Biochemist: How does a nanobody grip a site that mixes greasy side chains, exposed backbone and positive charges? The target is a bacterial toxin, possibly just one domain of it.

The toxin sequence is: MPKYILSTEAQNSLKGIQKFSKENFGKNRTKLYLEELRKQLKALAENPSLGVVREDLKVGFYSHFTGSHTIYYRIPPEYIDIIDVLHQSMDPSRHISN

The starting nanobody is: QVQLVESGGGLVQAGGSLRLSCAASGITSSPNVMAWYRQDPGKQRALVARIYFLGDIDYDDSVKGRFTISRDNAKNTVHLQMNSLKPEDTAVYYCNAIIGGGGRDYWGQGTQVTVSS

Here is the predicted structure of the unmutated complex.
């Protein structure tokens, strides 16, 4: 079983993060930042309790703050389901649909 | 309709190399995971290598240092570079991908790899 699964929304958000970062900070800094996000996703899959409960968004939802972005996820059996990855300035209630 | 199409299998002498490729088509989102599994006669499929959308990689211990998995997200293609091949590497190799939410996976038809001593 894979350690984590990205929703379509999460994939699109990560593509957007990559594009924005490359355009504003250059290729090398973007590579390092995406590698850090990847490490956080792996760590979260290994220990899903690192996040906090977000039942204000939906029953069974969690979030994990990584400095610039917050990872929103659920914990089904055997893997974590990544709902979205949003910049800290974004309102999750407007971007995370039930 | 999702399709996974493998290529690159064949017959090779021990110590040789092969490069397997698998392309995903008919998809609306990039695969979360692309992987190679192998199946020995009479056994269940076993993971050889797996690569995530963001580039994390898992290898079976028996292939570490000899096999390299890579993916091209723009083409939705995964590759397995198989070096220093041994007769024990002989198997049918299957491409696997997890596409969309909910952990749904898809399988290719398999490609035979045969390593002669």
């Amino acid at each position: 079983m894979p350690k984590y699964i990205l929703s379509t929304e999460a994939q699109n958000s990560l593509k957007g993060i990559q594009k924005f970062s490359k355009e504003n900070f250059g290729k090398n800094r973007t590579k390092l930042y995406l590698e850090e996000l990847r490490k956080q996703l792996k760590a979260l899959a290994e220990n899903p309790s690192l996040g906090v409960v977000r039942e204000d968004l939906k029953v069974g939802f969690y979030s994990h703050f990584t400095g610039s972005h917050t990872i929103y996820y659920r914990i089904p059996p055997e893997y974590i389901d990544i709902i979205d990855v949003l910049h800290q300035s974004m309102d999750p209630s407007r971007h995370i649909s039930n | 309709q999702v399709q996974l199409v493998e290529s690159g299998g064949g017959l090779v002498q021990a110590g040789g190399s092969l490069r397997l490729s698998c392309a995903a088509s008919g998809i609306t989102s990039s695969p979360n995971v692309m992987a190679w599994y192998r199946q020995d006669p009479g056994k269940q499929r076993a993971l050889v290598a797996r690569i995530y959308f963001l580039g994390d990689i898992d290898y079976d211990d028996s292939v570490k240092g000899r096999f390299t998995i890579s993916r091209d997200n723009a083409k939705n293609t995964v590759h397995l570079q198989m070096n220093s091949l041994k007769p024990e590497d002989t198997a049918v190799y299957y491409c696997n991908a997890i596409i969309g939410g909910g952990g749904r996976d898809y399988w290719g038809q398999g490609t035979q790899v045969t390593v002669s001593s």

Structural biologist: It has to cover nonpolar surface while giving buried polar groups a partner. All the structures and binding outcomes here are computed, not measured. Numbering runs sequentially along each chain, with no antibody scheme, and every change is in the nanobody.

Biochemist: Tell me what N32F with F53V does to affinity for the toxin.

Structural biologist: It lowers predicted affinity sharply. In CDR1, N32 lies against toxin I5 and L6 and hydrogen-bonds to the L6 backbone, while F53 in CDR2 covers toxin L6, Q11 and K15. The variant cannot be placed reliably. Phenylalanine cannot supply that bond and valine has less reach, so either could be responsible.

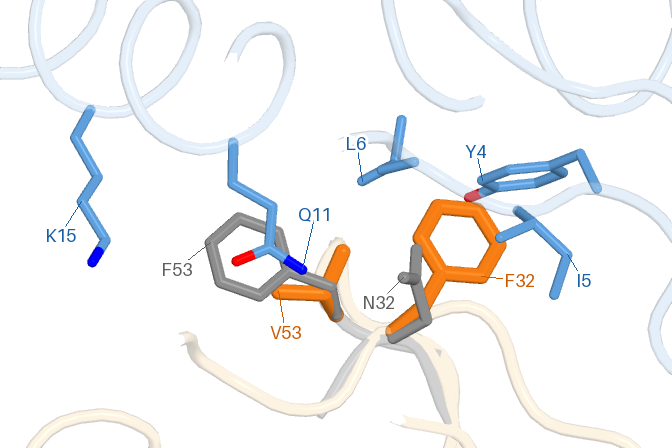
N32F and F53V are overlaid on the earlier pose near toxin I5, L6, Q11 and K15, with old side chains gray, new ones orange and toxin residues blue. Here and below, any dashes link polar atoms that lie close in one sampled model; the description keeps to bonds found in a majority of the models.

Biochemist: I'm worried F53P might wreck binding. Should I be?

Structural biologist: Yes, binding is predicted to worsen, and the pose becomes uncertain. Proline removes the aromatic ring and constrains the backbone, either of which might loosen CDR2's hold.

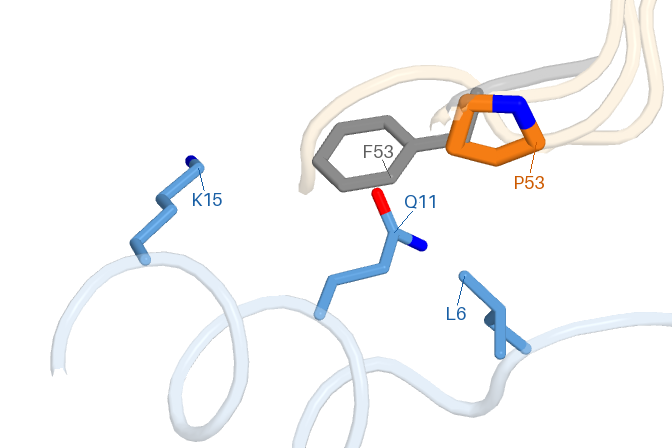
F53P is shown beside toxin L6, Q11 and K15.

Biochemist: Predict the consequence of L54M with G101E for target engagement.

Structural biologist: Probably stronger engagement in the model, so this becomes the working design. M54 keeps leucine's contacts with toxin L14 and R38 and adds L41, though its backbone bond to R38 goes. Flexible methionine may fit better between these helical residues. E101 in CDR3 finds no lasting partner, and nanobody S29 gains contact with toxin T8. The trial doesn't separate the two changes.

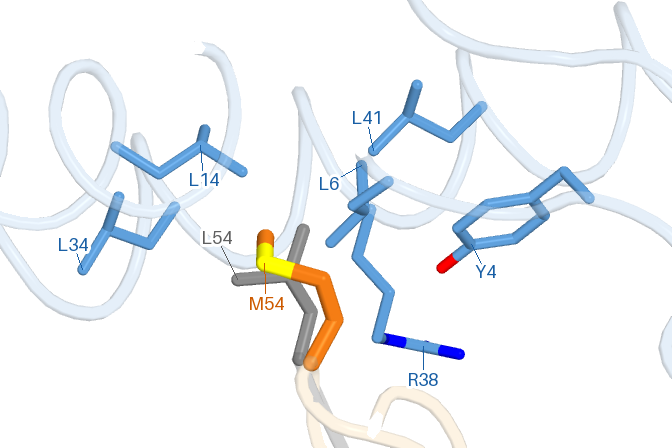
L54M is shown among toxin L14, L34, R38 and L41.

Biochemist: What does F53Y do to affinity?

Structural biologist: It leaves predicted affinity about the same. Tyrosine still meets toxin L6 and Q11 but loses K15. Keeping an aromatic ring seems sufficient, and the hydroxyl brings no evident benefit, so F53 stays.

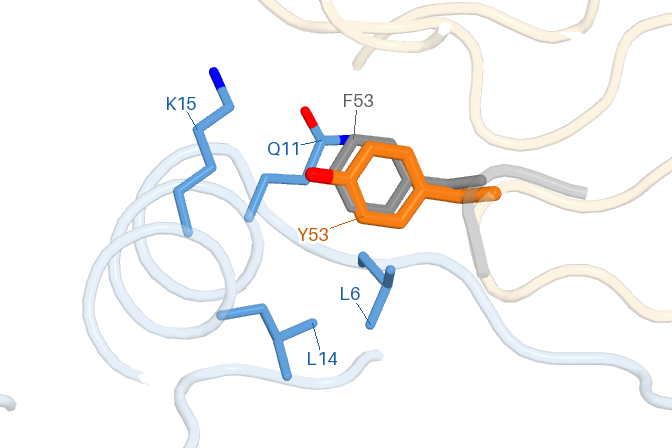
F53Y is shown with toxin L6, Q11, L14 and K15.

Biochemist: Should I worry about F53M with D56Y?

Structural biologist: Yes, predicted binding is far worse, with no dependable pose. In the working design, nanobody D56 forms salt bridges with toxin R38 and K42. Tyrosine removes that charge, while methionine replaces the flat ring at 53. Both losses could matter.

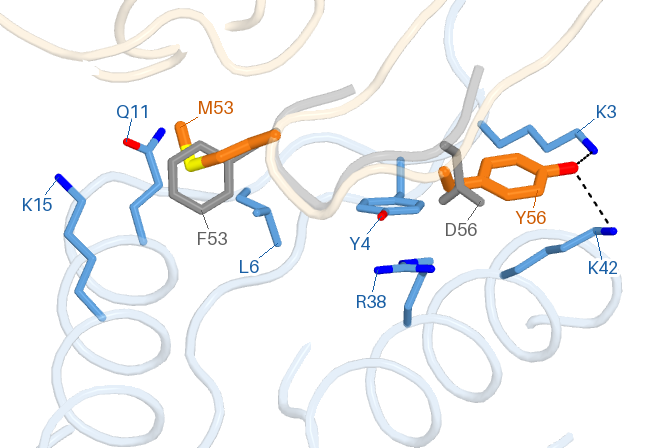
F53M and D56Y are shown near toxin L6, Q11, K15, R38 and K42.

Biochemist: Predict how V33S with D105E affects engagement.

Structural biologist: Stronger engagement is expected, and both join the working design. S33 only grazes toxin P2, where valine rested, but E105 reaches toxin M1, perhaps through its extra methylene. Nanobody R50 gains toxin P2 and nanobody I98 gains M1, while the S29 contact and D56's salt bridge to toxin R38 go. Together the changes may seat the toxin's N-terminus better.

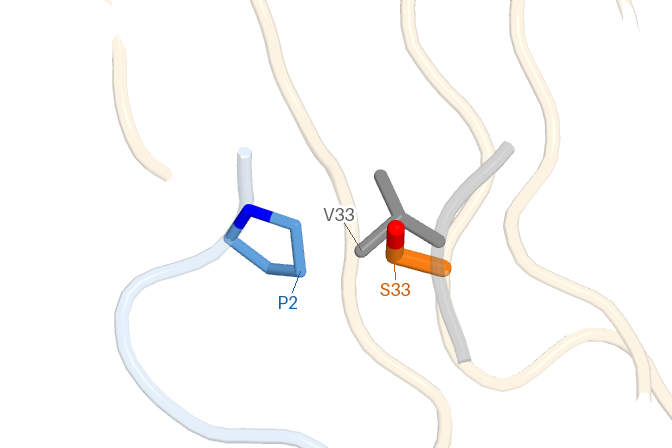
V33S is shown next to toxin P2.

Biochemist: Tell me what D56G with E105T does to affinity.

Structural biologist: It lowers it greatly in the prediction. Nanobody D56 hydrogen-bonds to toxin Y4 and lies against R38 and K42, while nanobody E105 meets toxin M1. The variant has no trustworthy pose, but shortening both side chains and removing their charges plausibly weakens two separate footholds.

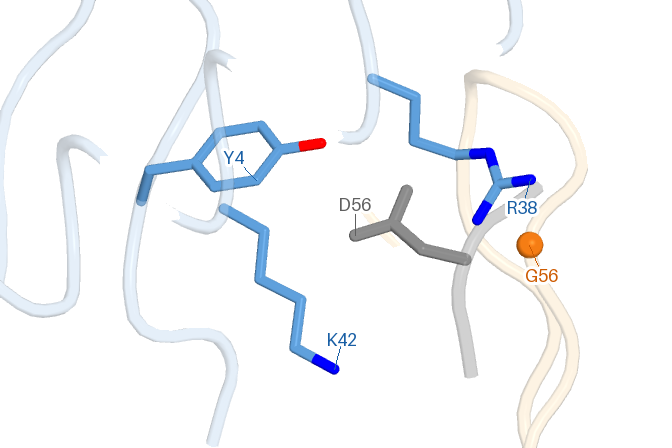
D56G is shown with toxin Y4, R38 and K42.

Biochemist: I'm worried G103W might wreck binding. Should I be?

Structural biologist: Yes, binding is predicted to worsen greatly. This CDR3 glycine only brushes toxin M1 and I5. Tryptophan presses against both and P2, but nanobody I98 loses M1. The bulky ring may disturb the fit around the N-terminus despite its added contacts.

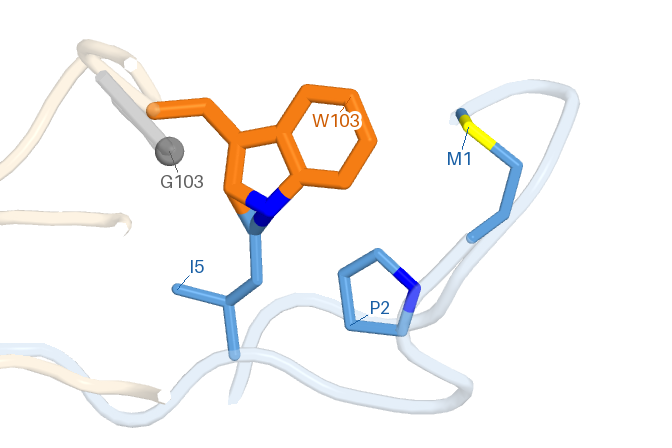
G103W is shown beside toxin M1, P2 and I5.

Biochemist: What would S30N with N32D mean for engagement?

Structural biologist: Much weaker engagement, by prediction. Nanobody residue 30 keeps its backbone bond to toxin Q11, and D32 keeps asparagine's contacts with toxin I5 and L6. Only nanobody I98's contact with toxin M1 disappears, which hardly explains so large a drop. The new charge might be costly.

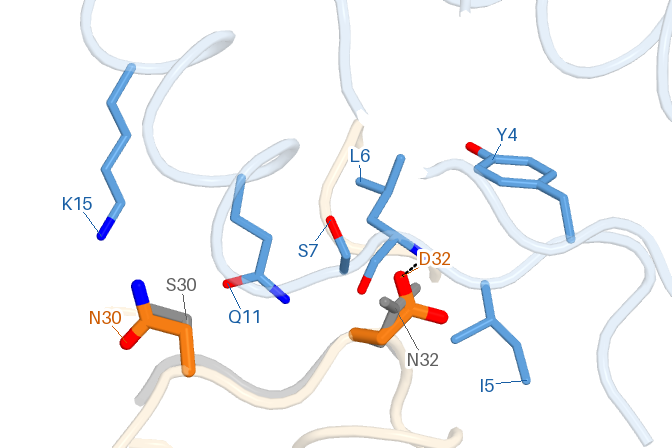
S30N and N32D are shown near toxin I5, L6, S7 and Q11.

Biochemist: Tell me what E101N does to affinity.

Structural biologist: Computed affinity is essentially unchanged. Nanobody E101 sits near the similarly charged toxin E9. Asparagine removes that pairing, touches toxin S7 and hydrogen-bonds to T8 and E9. Those bonds may merely replace bonds to water. E101 stays.

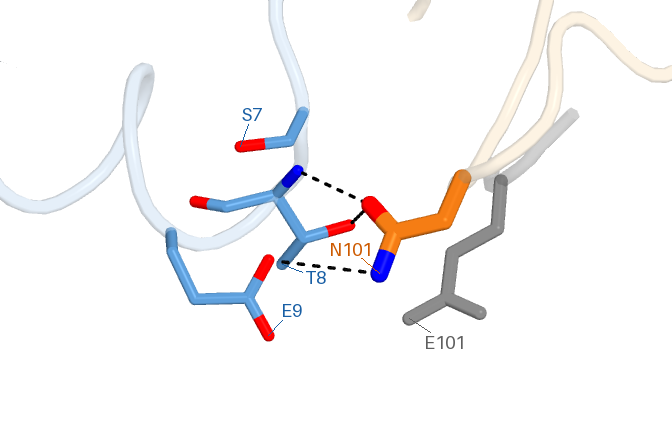
E101N is shown alongside toxin S7, T8 and E9.

Biochemist: Should I fear for binding with I98V?

Structural biologist: No, it is predicted to enhance it, and it enters the working design. In CDR3, isoleucine touches toxin M1, P2 and I5, whereas valine keeps only P2. Nanobody M54 also regains its backbone bond to toxin R38. The smaller side chain may let the whole interface settle.

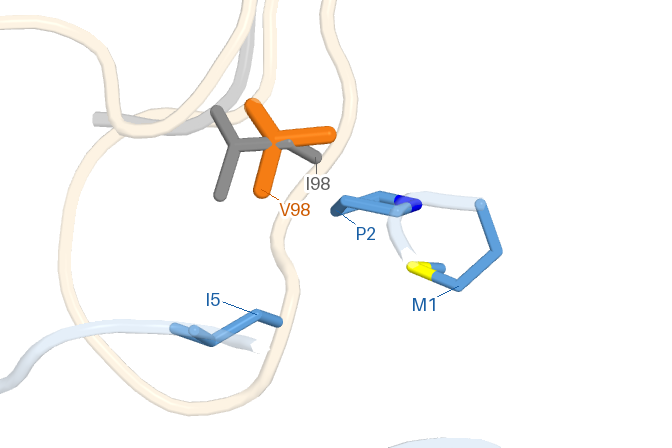
I98V is shown with toxin M1, P2 and I5.

Biochemist: Predict the consequence of N32D alone.

Structural biologist: Engagement is expected to be far weaker. Aspartate retains the contacts with toxin I5 and L6, including the backbone bond. Elsewhere, nanobody D58 gains a salt bridge to toxin K3, and nanobody R50 loses toxin M1. Since the shape hardly changes, I infer that a charge is costly to strip of water beside these nonpolar residues.

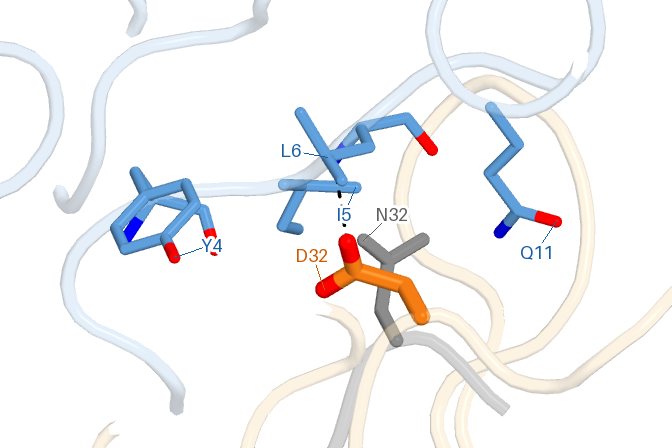
N32D is shown near toxin Y4, I5, L6 and Q11.

Biochemist: What does Y52K with F53L do to affinity?

Structural biologist: It lowers modelled affinity steeply and leaves the pose unresolved. Nanobody Y52 rests against toxin P2 and Y4 and hydrogen-bonds to the K3 backbone. Lysine brings positive charge toward an already basic surface, and leucine removes the neighboring ring too. I can't divide the blame.

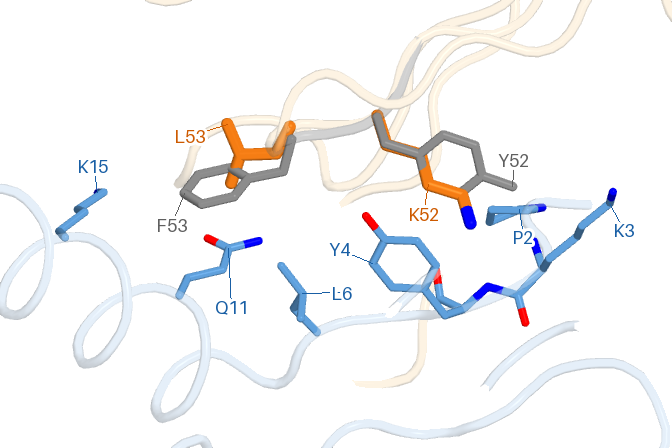
Y52K and F53L are overlaid on the earlier pose near toxin P2, K3, Y4, L6, Q11 and K15.

Biochemist: I'm worried about D56E with I57Y. Should I be?

Structural biologist: Yes, predicted binding weakens. E56 preserves aspartate's contacts with toxin Y4 and R38, but Y57 loses the backbone bond that I57 makes to toxin K42. Nanobody M54 also loses toxin L41, although nanobody S33 gains toxin P2. This suggests a shift in CDR2, which either change could cause.

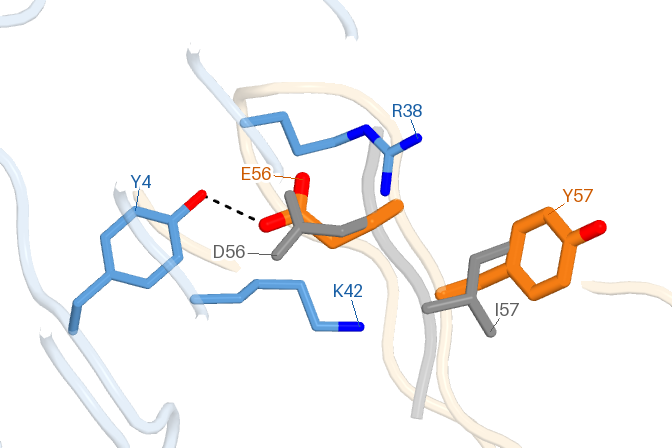
D56E and I57Y are shown with toxin Y4, R38 and K42.

Biochemist: Predict what G103I does to engagement.

Structural biologist: Probably no real change, according to the model. Isoleucine settles against toxin P2, I5 and Y79, where glycine offers little, and nanobody E101 gains hydrogen bonds to toxin T8. However, nanobody E105 loses toxin M1, so the effects may cancel. G103 stays, though glycine is apparently not essential.

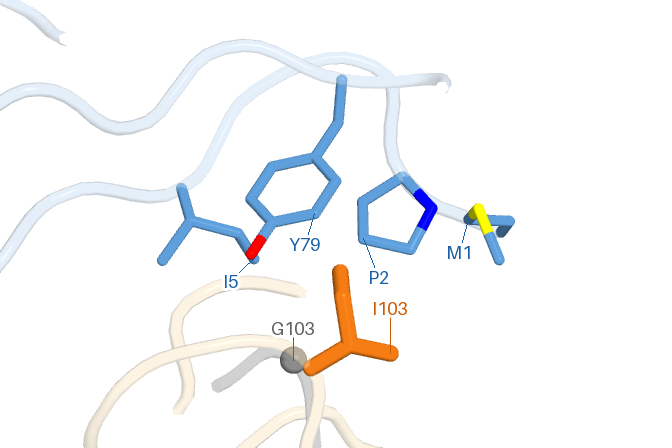
G103I is shown among toxin M1, P2, I5 and Y79.

Biochemist: Tell me what G55P with E105I does to affinity.

Structural biologist: It lowers predicted affinity severely. Position 55 still skims toxin R38, and 105 still meets toxin M1. Elsewhere, nanobody S30 and M54 lose their backbone bonds and R50 loses toxin M1, despite new contact with toxin L34 and salt bridges to K3 and K42. Proline might distort CDR2, but losing the glutamate could also contribute.

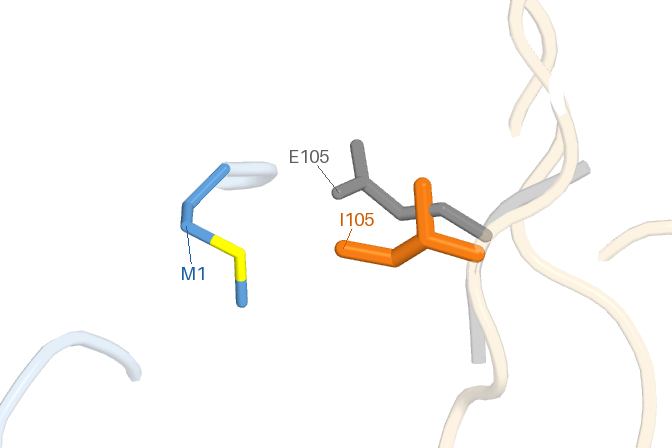
E105I is shown beside toxin M1.

Biochemist: Which design comes out best overall?

Structural biologist: The one carrying V33S, L54M, I98V, G101E and D105E. It is predicted to bind far better than the start, and its interface is modelled with confidence.

Its sequence is: QVQLVESGGGLVQAGGSLRLSCAASGITSSPNSMAWYRQDPGKQRALVARIYFMGDIDYDDSVKGRFTISRDNAKNTVHLQMNSLKPEDTAVYYCNAVIGEGGREYWGQGTQVTVSS

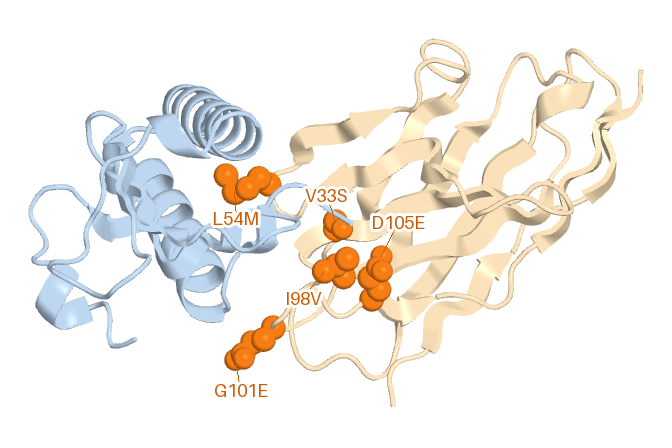
The whole final complex shows the toxin in pale blue and the nanobody in pale orange, with side chains that differ from the start as orange spheres.

Biochemist: So what does this toxin want from a binder?

Structural biologist: Along the toxin's strand and adjoining helix, the predictions favor neutral asparagine at nanobody position 32 and an aromatic ring at 53, either phenylalanine or tyrosine. They also favor keeping tyrosine at 52, methionine at 54 against toxin L14 and L41, and aspartate at 56 near toxin Y4 and R38, though that evidence comes from paired changes. The nanobody's I57 backbone and D58 carboxylate hold toxin K42.

Around toxin M1 and P2, the predictions favor compact valine at nanobody position 98 and, as a pair, serine at 33 with glutamate at 105, supported by nanobody Y37 and R50. They argue against aspartate at 32, proline at 53, tryptophan at 103, and combinations that strip CDR2 of its rings or its acid at 56. Extra contacts alone do not reliably improve predicted binding.